# Changing an antibody Fv against co-chaperonin GroES

An aspartate, set between a glycine and a lysine on one strand, marks this site on co-chaperonin GroES from Peptoniphilaceae. The binder is an antibody Fv, with its heavy chain (HC) and light chain (LC) each numbered sequentially. Every structure and outcome here comes from computation, not measurement.

Target: MNLKPLEDKLVIKKIEKEETTKSGIVLPSSAKEESNMAEVIAIGKGILDDEKKKDEIQVGDKIIFSKYAGSELEVEDEKFTIIKFSDILAVIK

Starting design: VH: QVQLVQSGAEVRKPGASVKVSCKASGDSFSSSFISWVRQAPGQGLEWMGGIRPLFGFANYAQAFQGRVTITANESTSTAYMELSSLRSEDTAIYYCARQARKVGASAYWGAGTLVTVSS VL: DIQMTQSPSTLSASIGDRVTITCRASEGISDRLAWYQQKPGKAPKLLIYKASSLQSGAPSRFSGSGSGTDFTLTISSLQPDDFATYYCQQNVTFPLTFGGGTKLEIK

In silico complex, binder last:
Amino acid sequence: MNLKPLEDKLVIKKIEKEETTKSGIVLPSSAKEESNMAEVIAIGKGILDDEKKKDEIQVGDKIIFSKYAGSELEVEDEKFTIIKFSDILAVIK
Amino acid sequence: QVQLVQSGAEVRKPGASVKVSCKASGDSFSSSFISWVRQAPGQGLEWMGGIRPLFGFANYAQAFQGRVTITANESTSTAYMELSSLRSEDTAIYYCARQARKVGASAYWGAGTLVTVSS
Amino acid sequence: DIQMTQSPSTLSASIGDRVTITCRASEGISDRLAWYQQKPGKAPKLLIYKASSLQSGAPSRFSGSGSGTDFTLTISSLQPDDFATYYCQQNVTFPLTFGGGTKLEIK
């Protein structure tokens, strides 16, 4: 991947998850909601150089981010989203 | 105590596929990041790809895109790497490694699985 | 992809020497660099993470420095156990690329 996020931006890949009930029943695709979960693919220099932010996030983390945040793009048939650090609500540990 | 136990050595002919397993012990398998790294004889380390089992999709290096499939089974705490369309150049030791979140690097390594591809 | 260039590829040194190995990234990676030691027939072992932090269990004679694109691994006084191959790896973006390695041999 040749996409480098600038400043306090991140490149993320939204996670399309198969919806299941607590009983394990797989829901139809029409019942799926737009994901607000993603994996961190690349981290901008502004985050890495910020002593307060740099240790909060790393490549490969699963995050919860603000719904509808960021700009979507497609590179070689893969979808990516660029968000700001402030769009991250939580890191899933 | 984290340990990564890999499946045994494999011998394959060109054109075949191979699937290597990596069983993790300890808590947090689902939230761990598991990398697969190979090393051909006399060569350096080459990152192939990795997976965080909780969400199930993998990241691949371009060189392996289309030939490698990395998966995980949370119930058995086992990650898998399958390499298809094998060539003699794929003869290598294949390592799994687990990233430690605090360090942001691969702190735990399996012992490696030798895969030999010969006609 | 971020290329990681190590130098030298091979280094001969004597017990007691101060040894320096370098690693350069093709673009800035801040402090997201790890150093690994690998002995023949063994899996790699993490020595240094985040450029300068010593991994638990690693000998204190190992140190790392650098930020951005230029990084060094230093062994203050070489011991027999240190003859091995050393690799750097960036952890800022996928793919998590390694350097080509530096083989440290007995002079």
């Amino acid at each position: 991947m040749n996409l480098k996020p600038l400043e306090d931006k991140l490149v993320i890949k939204k996670i399309e998850k198969e919806e299941t009930t607590k009983s394990g029943i797989v829901l139809p695709s029409s019942a799926k909601e737009e994901s607000n979960m993603a994996e961190v693919i690349a981290i901008g220099k502004g985050i890495l150089d910020d002593e307060k932010k740099k240790d909060e996030i790393q490549v490969g983390d699963k995050i919860i981010f603000s719904k509808y945040a960021g700009s979507e793009l497609e590179v070689e048939d893969e979808k990516f989203t660029i968000i700001k650090f402030s769009d991250i609500l939580a890191v899933i540990k | 105590q984290v340990q990564l136990v890999q499946s045994g050595a494999e011998v394959r002919k060109p054109g075949a596929s191979v699937k290597v397993s990596c069983k993790a012990s300890g808590d947090s398998f689902s939230s761990s990041f598991i990398s697969w790294v190979r090393q051909a004889p006399g060569q350096g380390l080459e990152w192939m790809g990795g997976i965080r089992p909780l969400f199930g999709f993998a990241n691949y290096a371009q060189a392996f895109q289309g030939r490698v499939t990395i998966t995980a089974n949370e119930s058995t705490s086992t990650a898998y790497m399958e390499l298809s369309s094998l060539r003699s150049e794929d003869t290598a030791i294949y390592y799994c490694a687990r990233q430690a979140r605090k360090v942001g690097a691969s702190a735990y390594w399996g012992a490696g699985t030798l895969v030999t591809v010969s006609s | 992809d971020i290329q990681m260039t190590q130098s030298p590829s091979t280094l001969s040194a004597s017990i007691g020497d101060r040894v320096t190995i370098t690693c350069r990234a093709s673009e800035g990676i801040s402090d997201r660099l790890a150093w690994y030691q690998q002995k023949p027939g063994k899996a790699p072992k993490l020595l240094i993470y985040k450029a300068s932090s010593l991994q638990s269990g690693a000998p204190s004679r190992f140190s790392g420095s650098g930020s951005g694109t230029d990084f060094t691994l230093t062994i203050s006084s070489l011991q027999p156990d240190d003859f091995a191959t050393y690799y750097c790896q960036q952890n800022v973006t996928f793919p998590l690329t390694f350097g080509g390695g530096t083989k440290l041999e007995i002079k």

Binder residues carry HC or LC, and unprefixed residues belong to the target. At the start, that aspartate, Asp61, forms salt bridges with HC Arg52 and HC Arg101. HC Phe55 and HC Phe57 lie against Ile15, while the light chain reaches Ile41, Leu48 and Asp55. Each step modifies the best design so far, called the template, and is compared with it.

## Step 1: HC glutamine 99 to arginine

Against the template, this change computes as positive for binding. HC Gln99, in CDR-H3, only grazes Gln58 and Val59. Arginine lies against Gln58, hydrogen bonds to it and to the Val59 backbone, and forms a salt bridge with Asp61. Its length and charged, hydrogen-donating tip probably suit this cluster of acceptors. The change enters the template.

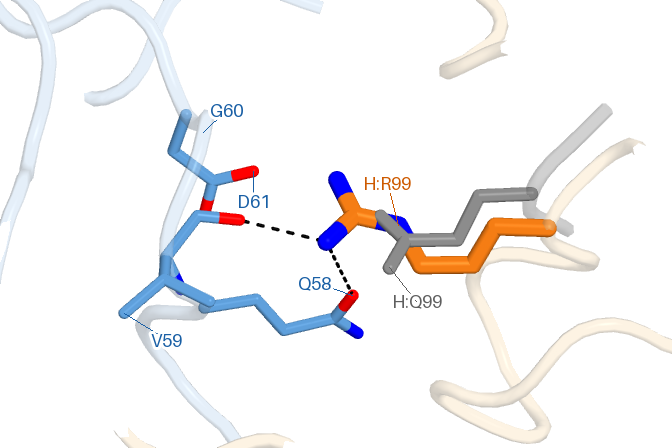
HC glutamine 99 to arginine near Gln58, Val59 and Asp61, with the old side chain gray, the new one orange and target residues blue. Throughout, dashed lines are the polar contacts of just the one model drawn; some don't hold up in repeat predictions, and the text doesn't count them.

## Step 2: LC phenylalanine 94 to valine

With this change in CDR-L3, predicted affinity falls. LC Phe94 rests on Ile41, Val59 and Gly60 and shares a backbone hydrogen bond with Ile41. The valine variant cannot be placed reliably on the target, perhaps because its short side chain underfills this hydrophobic patch. Phenylalanine stays.

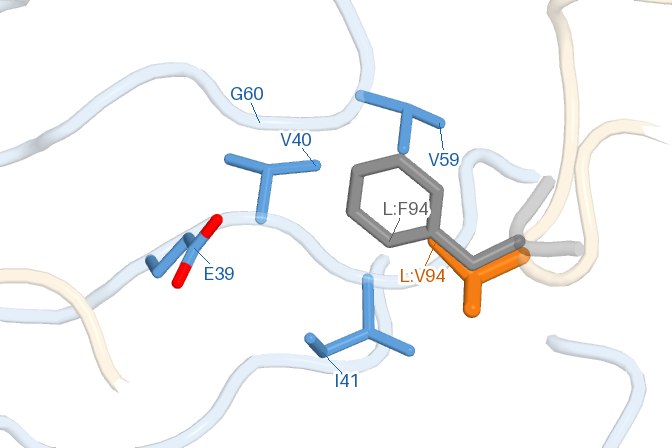
LC phenylalanine 94 to valine beside Ile41, Val59 and Gly60.

## Step 3: HC leucine 54 to isoleucine, HC arginine 99 to glutamate, LC valine 92 to leucine and LC proline 95 to arginine

This form of the binder is predicted to grip the target far less tightly, and its placement is uncertain. HC Leu54 and LC Pro95 have no consistent contacts to lose, while LC Val92 touches Leu48. Putting an acid at HC 99, opposite Asp61, is a plausible cause, though the changes are not separated. None is kept.

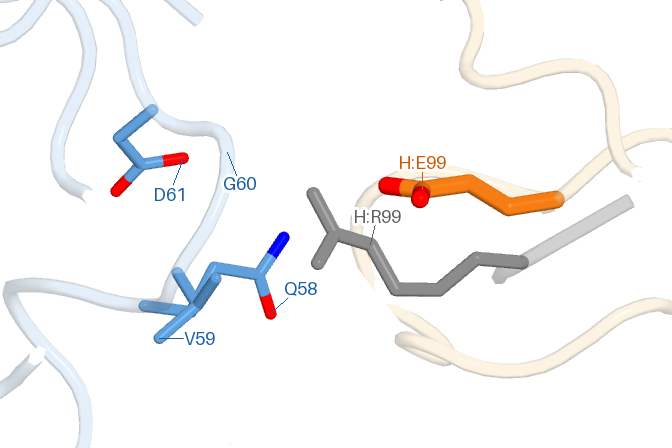
HC arginine 99 to glutamate near Gln58, Val59 and Asp61.

## Step 4: HC phenylalanine 57 to alanine and LC leucine 96 to methionine

Should both be adopted, the target is expected to be held about equally tightly. Alanine gives up the CDR-H2 ring's contacts with Ile15 and Glu39, while methionine settles against Val59, which LC Leu96 only brushes. The effects may be small or may cancel. The template is unchanged.

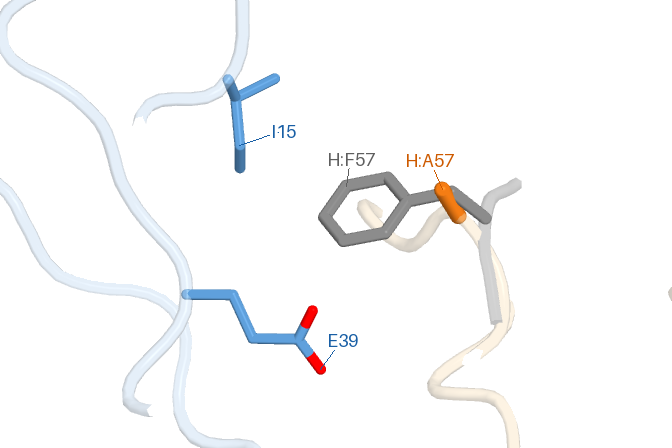
HC phenylalanine 57 to alanine beside Ile15 and Glu39.

## Step 5: LC threonine 93 to phenylalanine

As a result of this change, computed affinity decreases. Both side chains touch Ala42, but with the ring present, neighboring LC Phe94 loses its backbone hydrogen bond to Ile41. The bulk probably pushes CDR-L3 off the target strand. Threonine stays.

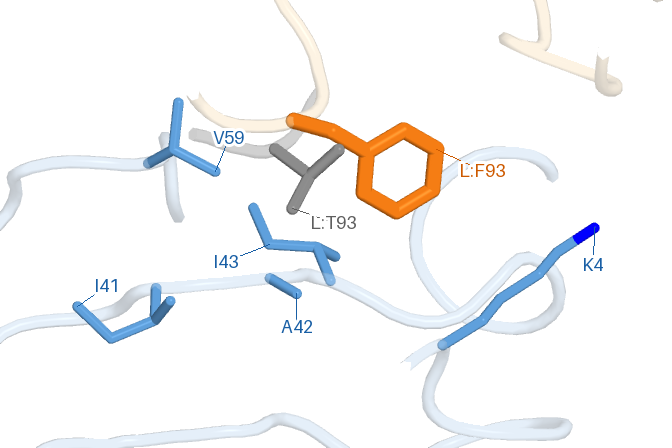
LC threonine 93 to phenylalanine near Ile41, Ala42 and Ile43.

## Step 6: HC arginine 99 to serine

Relative to the template, serine is modelled as negative for binding. No dependable binding arrangement emerges. Serine is uncharged and probably too short to replace arginine's links to Gln58, Val59 and Asp61, so arginine remains.

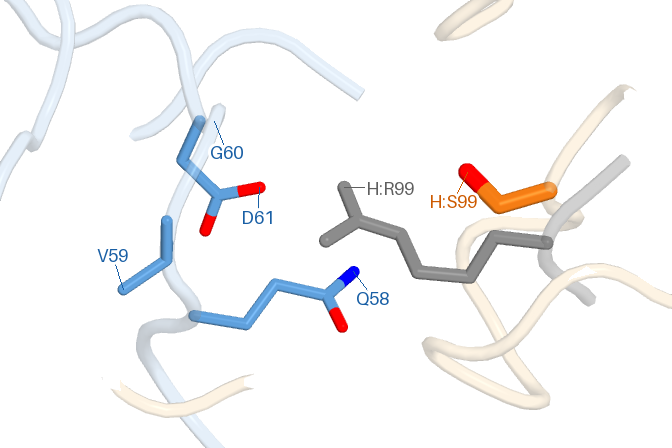
HC arginine 99 to serine near Gln58, Val59 and Asp61.

## Step 7: HC phenylalanine 57 to isoleucine

With isoleucine here, predicted affinity holds roughly steady. The ring's packing on Ile15 and Glu39 gives way to glancing contact with Glu39 and Lys62. Together with step 4, this suggests that the ring contributes little. The template keeps phenylalanine.

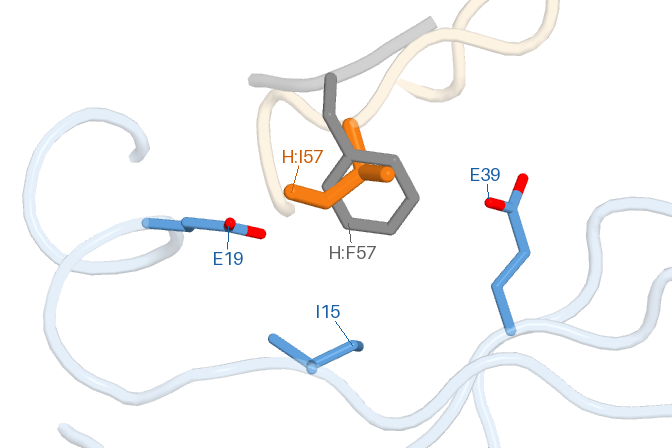
HC phenylalanine 57 to isoleucine beside Ile15 and Glu39.

## Step 8: HC arginine 52 to tyrosine, HC phenylalanine 55 to valine, HC arginine 101 to lysine and LC asparagine 91 to aspartate

The resulting binder is modelled to grip less tightly. HC Tyr52 lies along Gly60, Asp61 and Lys62, and HC Lys101 touches only Lys93, so both positions lose their salt bridges to Asp61. HC Val55 shifts from Lys62 to Ile15 and Glu39, and LC Asp91 gains a hydrogen bond to Gln58.

CDR-L3 also loses its Ala42 contact and its backbone bond to Ile41. These losses may outweigh the gains, but no single change can be blamed. All are dropped.

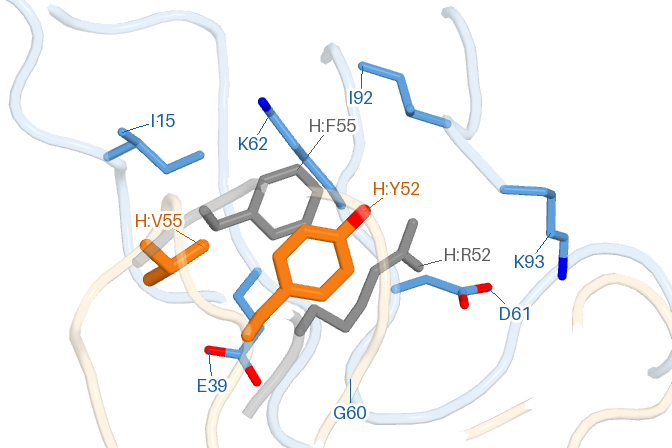
HC arginine 52 to tyrosine and HC phenylalanine 55 to valine among Ile15, Glu39, Asp61 and Lys62.

## Step 9: HC serine 31 to aspartate, HC asparagine 59 to aspartate, HC arginine 99 to histidine and LC serine 30 to tyrosine

If these go in, the predicted hold on the target is weaker, and the complex cannot be modelled with confidence. HC Ser31 only skims Lys93, but HC Asn59 hydrogen bonds to Glu39, which could repel an aspartate. Histidine lacks arginine's reach and reliable charge toward Asp61, and tyrosine may crowd the spot where LC Ser30 bonds to Leu48 and Asp49. Any of these could contribute, and none is retained.

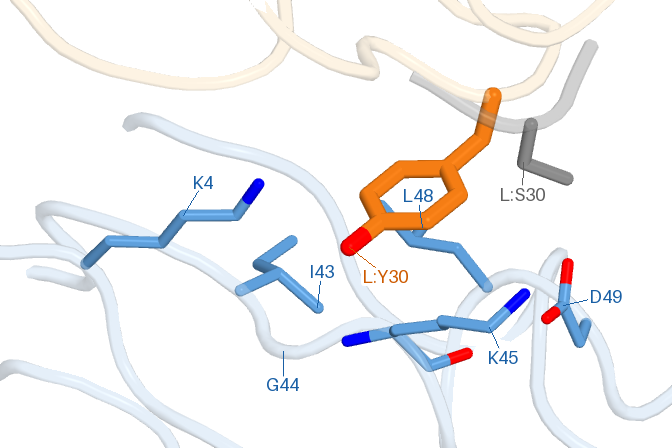
LC serine 30 to tyrosine near Leu48 and Asp49.

## Step 10: HC serine 31 to tyrosine and HC glycine 104 to tyrosine

After these changes, computed affinity stays about level. HC Tyr31 reaches Ile92. HC Tyr104 hydrogen bonds to Asp55 and lies against Asp55 and Gln58, where glycine hardly makes contact. The added contacts do not explain the flat result, and the template stands.

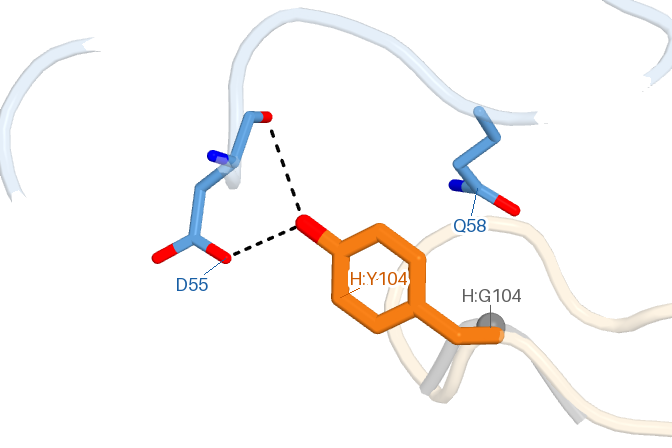
HC glycine 104 to tyrosine beside Asp55 and Gln58.

## Step 11: HC arginine 52 to methionine

Compared with the template, methionine is predicted to be positive for binding. This CDR-H2 position trades its Asp61 salt bridge and its hydrogen bond to the Ile92 backbone for a bond from its own backbone to Lys62. HC Ser31 now meets Lys93, HC Phe33 meets Gly60, and HC Phe55 meets Ile15.

With HC Arg99 and HC Arg101 already at Asp61, a flexible neutral residue may sit better than another positive charge beside Lys62. Methionine is carried forward.

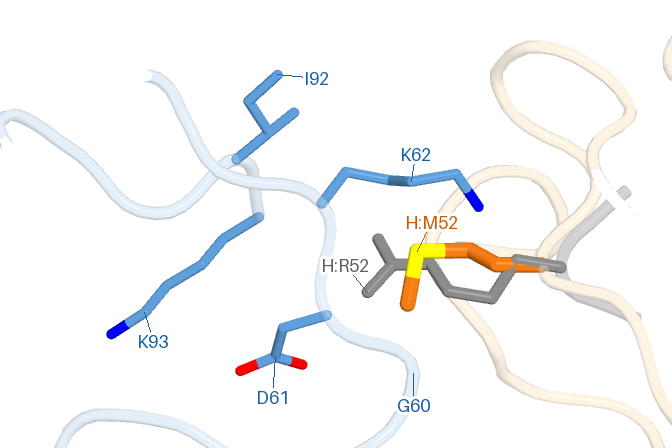
HC arginine 52 to methionine near Asp61, Lys62 and Ile92.

## Step 12: HC arginine 99 to methionine

This substitution lowers predicted affinity. Methionine just brushes Val59, losing the hydrogen bonds and the Asp61 salt bridge. New contacts elsewhere, including LC Arg32 with Gln58, come with lost packing on Gly60, Ile92 and Lys93. Length without the charged tip appears insufficient, so arginine stays.

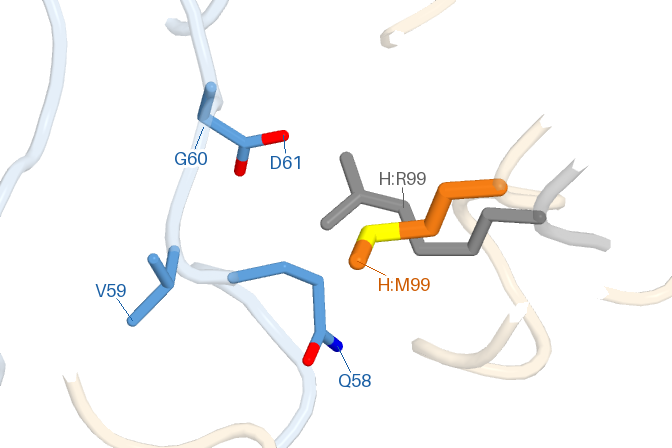
HC arginine 99 to methionine near Gln58, Val59 and Asp61.

## Step 13: LC threonine 93 to alanine

The alanine form is expected to grip the target more tightly. It keeps the Ala42 contact and gives up the hydrogen bond that threonine makes to the Ile41 backbone in this template. LC Val92 gains a backbone-to-backbone bond with Ile43. A small side chain seems to let the loop lie closer to the target, consistent with phenylalanine's result in step 5. Alanine joins the template.

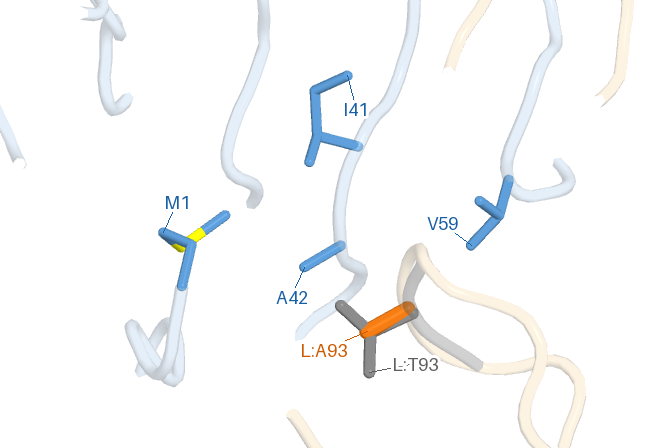
LC threonine 93 to alanine beside Ile41 and Ala42.

## Step 14: HC phenylalanine 33 to tryptophan and HC phenylalanine 55 to isoleucine

With both adopted, the model has the target held more tightly. In CDR-H1, the larger ring keeps Gly60 and extends to Glu39. HC Ile55 keeps Lys62 but exchanges Met37 and Ile92 for Ile15 and Glu39, and the HC Leu54 backbone gains a hydrogen bond to Lys62. The pair may fit the surface better, though their shares are unknown. Both are kept.

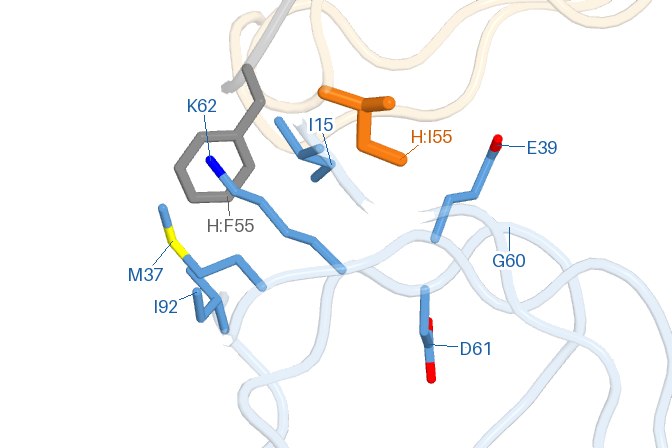
HC phenylalanine 55 to isoleucine among Ile15, Met37, Glu39, Lys62 and Ile92.

## Step 15: HC serine 31 to threonine and LC isoleucine 29 to leucine

Following these changes, predicted affinity increases. Threonine, with its extra methyl, rests against Lys93, which serine only skims in this template, and HC Leu54 now packs against Lys62. LC 29 stays marginal to Leu48 either way. The visible gains are on the heavy chain, but neither change is tested alone. Both go forward.

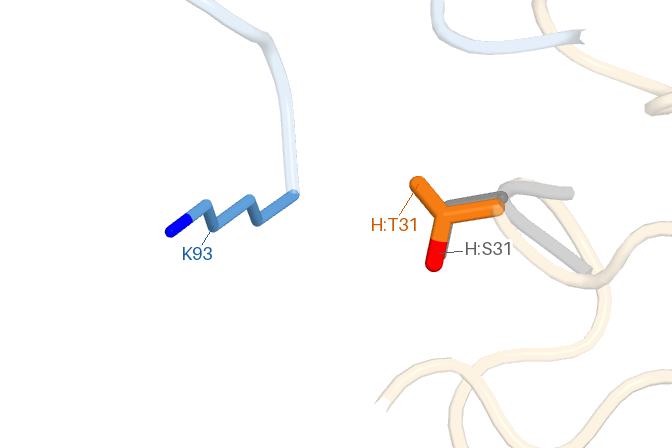
HC serine 31 to threonine beside Lys93.

## Step 16: HC phenylalanine 57 to serine

Set against the template, serine computes as essentially flat for binding. Packing on Lys13, Ile15 and Glu39 shrinks to a slight touch on Glu39, and HC Leu54 loses its backbone bond to Lys62. Once again the ring looks dispensable, but with no gain it stays.

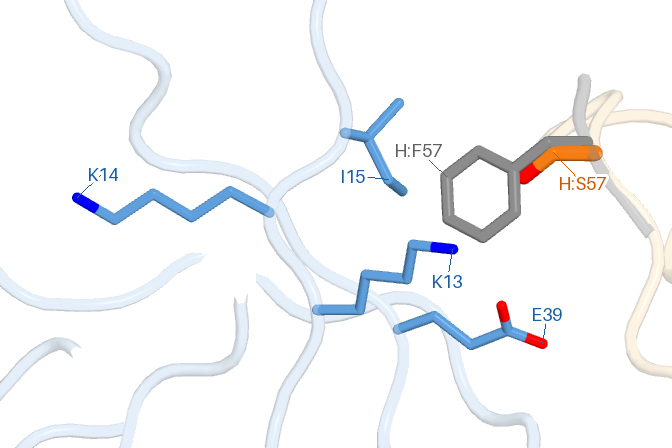
HC phenylalanine 57 to serine near Lys13, Ile15 and Glu39.

## Step 17: HC serine 28 to glycine

With glycine in this part of CDR-H1, modelled affinity is about the same. Neither residue makes lasting contact with the target, which fits the outcome. The template is unchanged.

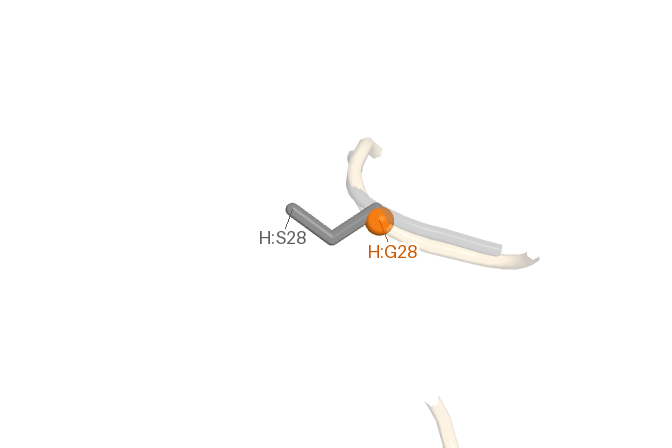
HC serine 28 to glycine, with no target residue near enough to draw.

## Step 18: HC serine 28 to glycine, HC threonine 31 to lysine, HC serine 106 to alanine and LC phenylalanine 94 to leucine

This version is predicted to grip more tightly. HC Lys31 keeps the Lys93 contact and adds a hydrogen bond to its backbone. LC Leu94 lets go of Gly60 but preserves packing on Ile41 and Val59 and the Ile41 backbone bond, so it may have the reach that valine lacks. HC 28 and HC 106 stay off the interface.

HC Met52 gains packing on Lys62 and Ile92, and HC Ile55 on Met37, while HC Trp33 leaves Glu39 and HC Leu54 leaves Lys62. Glycine alone is neutral in step 17, but the credit cannot be divided further. All four are kept.

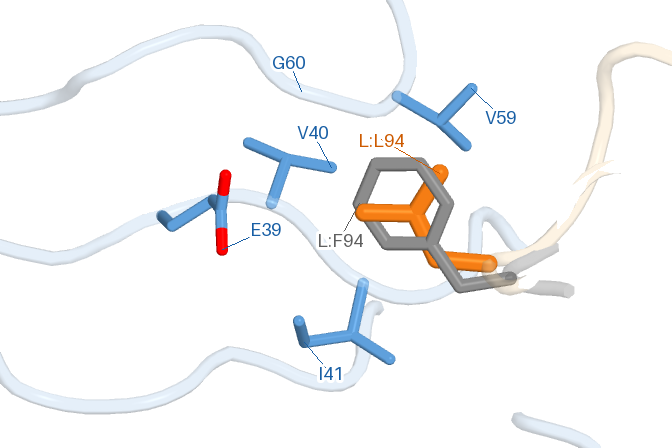
LC phenylalanine 94 to leucine beside Ile41, Val59 and Gly60.

## The resulting design

The step 18 design is the best overall, with a confidently modelled interface and far better predicted binding than the start. It carries HC Gly28, Lys31, Trp33, Met52, Ile55, Arg99 and Ala106, and LC Leu29, Ala93 and Leu94.

Final design: VH: QVQLVQSGAEVRKPGASVKVSCKASGDGFSKSWISWVRQAPGQGLEWMGGIMPLIGFANYAQAFQGRVTITANESTSTAYMELSSLRSEDTAIYYCARRARKVGAAAYWGAGTLVTVSS VL: DIQMTQSPSTLSASIGDRVTITCRASEGLSDRLAWYQQKPGKAPKLLIYKASSLQSGAPSRFSGSGSGTDFTLTISSLQPDDFATYYCQQNVALPLTFGGGTKLEIK

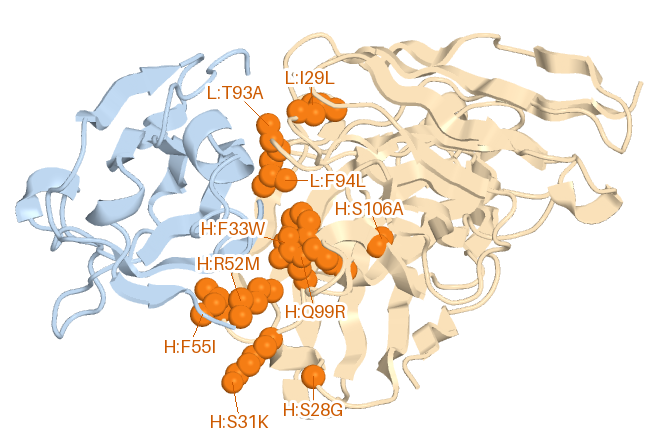
The whole final complex, with the target pale blue, the binder pale orange and side chains that differ from the start as orange spheres.

## What this target wants

The predictions favor arginine at HC 99, spanning Gln58, the Val59 backbone and Asp61, with HC Arg101 alongside. Every variant that replaces it fares worse. At HC 52, near Lys62 and Ile92, they prefer neutral methionine to a further arginine.

In CDR-L3 they favor backbone pairing with Ile41 and Ile43, a small residue at LC 93, and a hydrophobe such as leucine or phenylalanine at LC 94. A bulky ring at LC 93 and valine at LC 94 are best avoided.

HC Lys31, HC Trp33 and HC Ile55 fit the favored design, though their support comes only from combined changes. HC 57 tolerates varied side chains, and extra contacts alone, as with tyrosines at HC 31 and HC 104, need not improve predicted binding.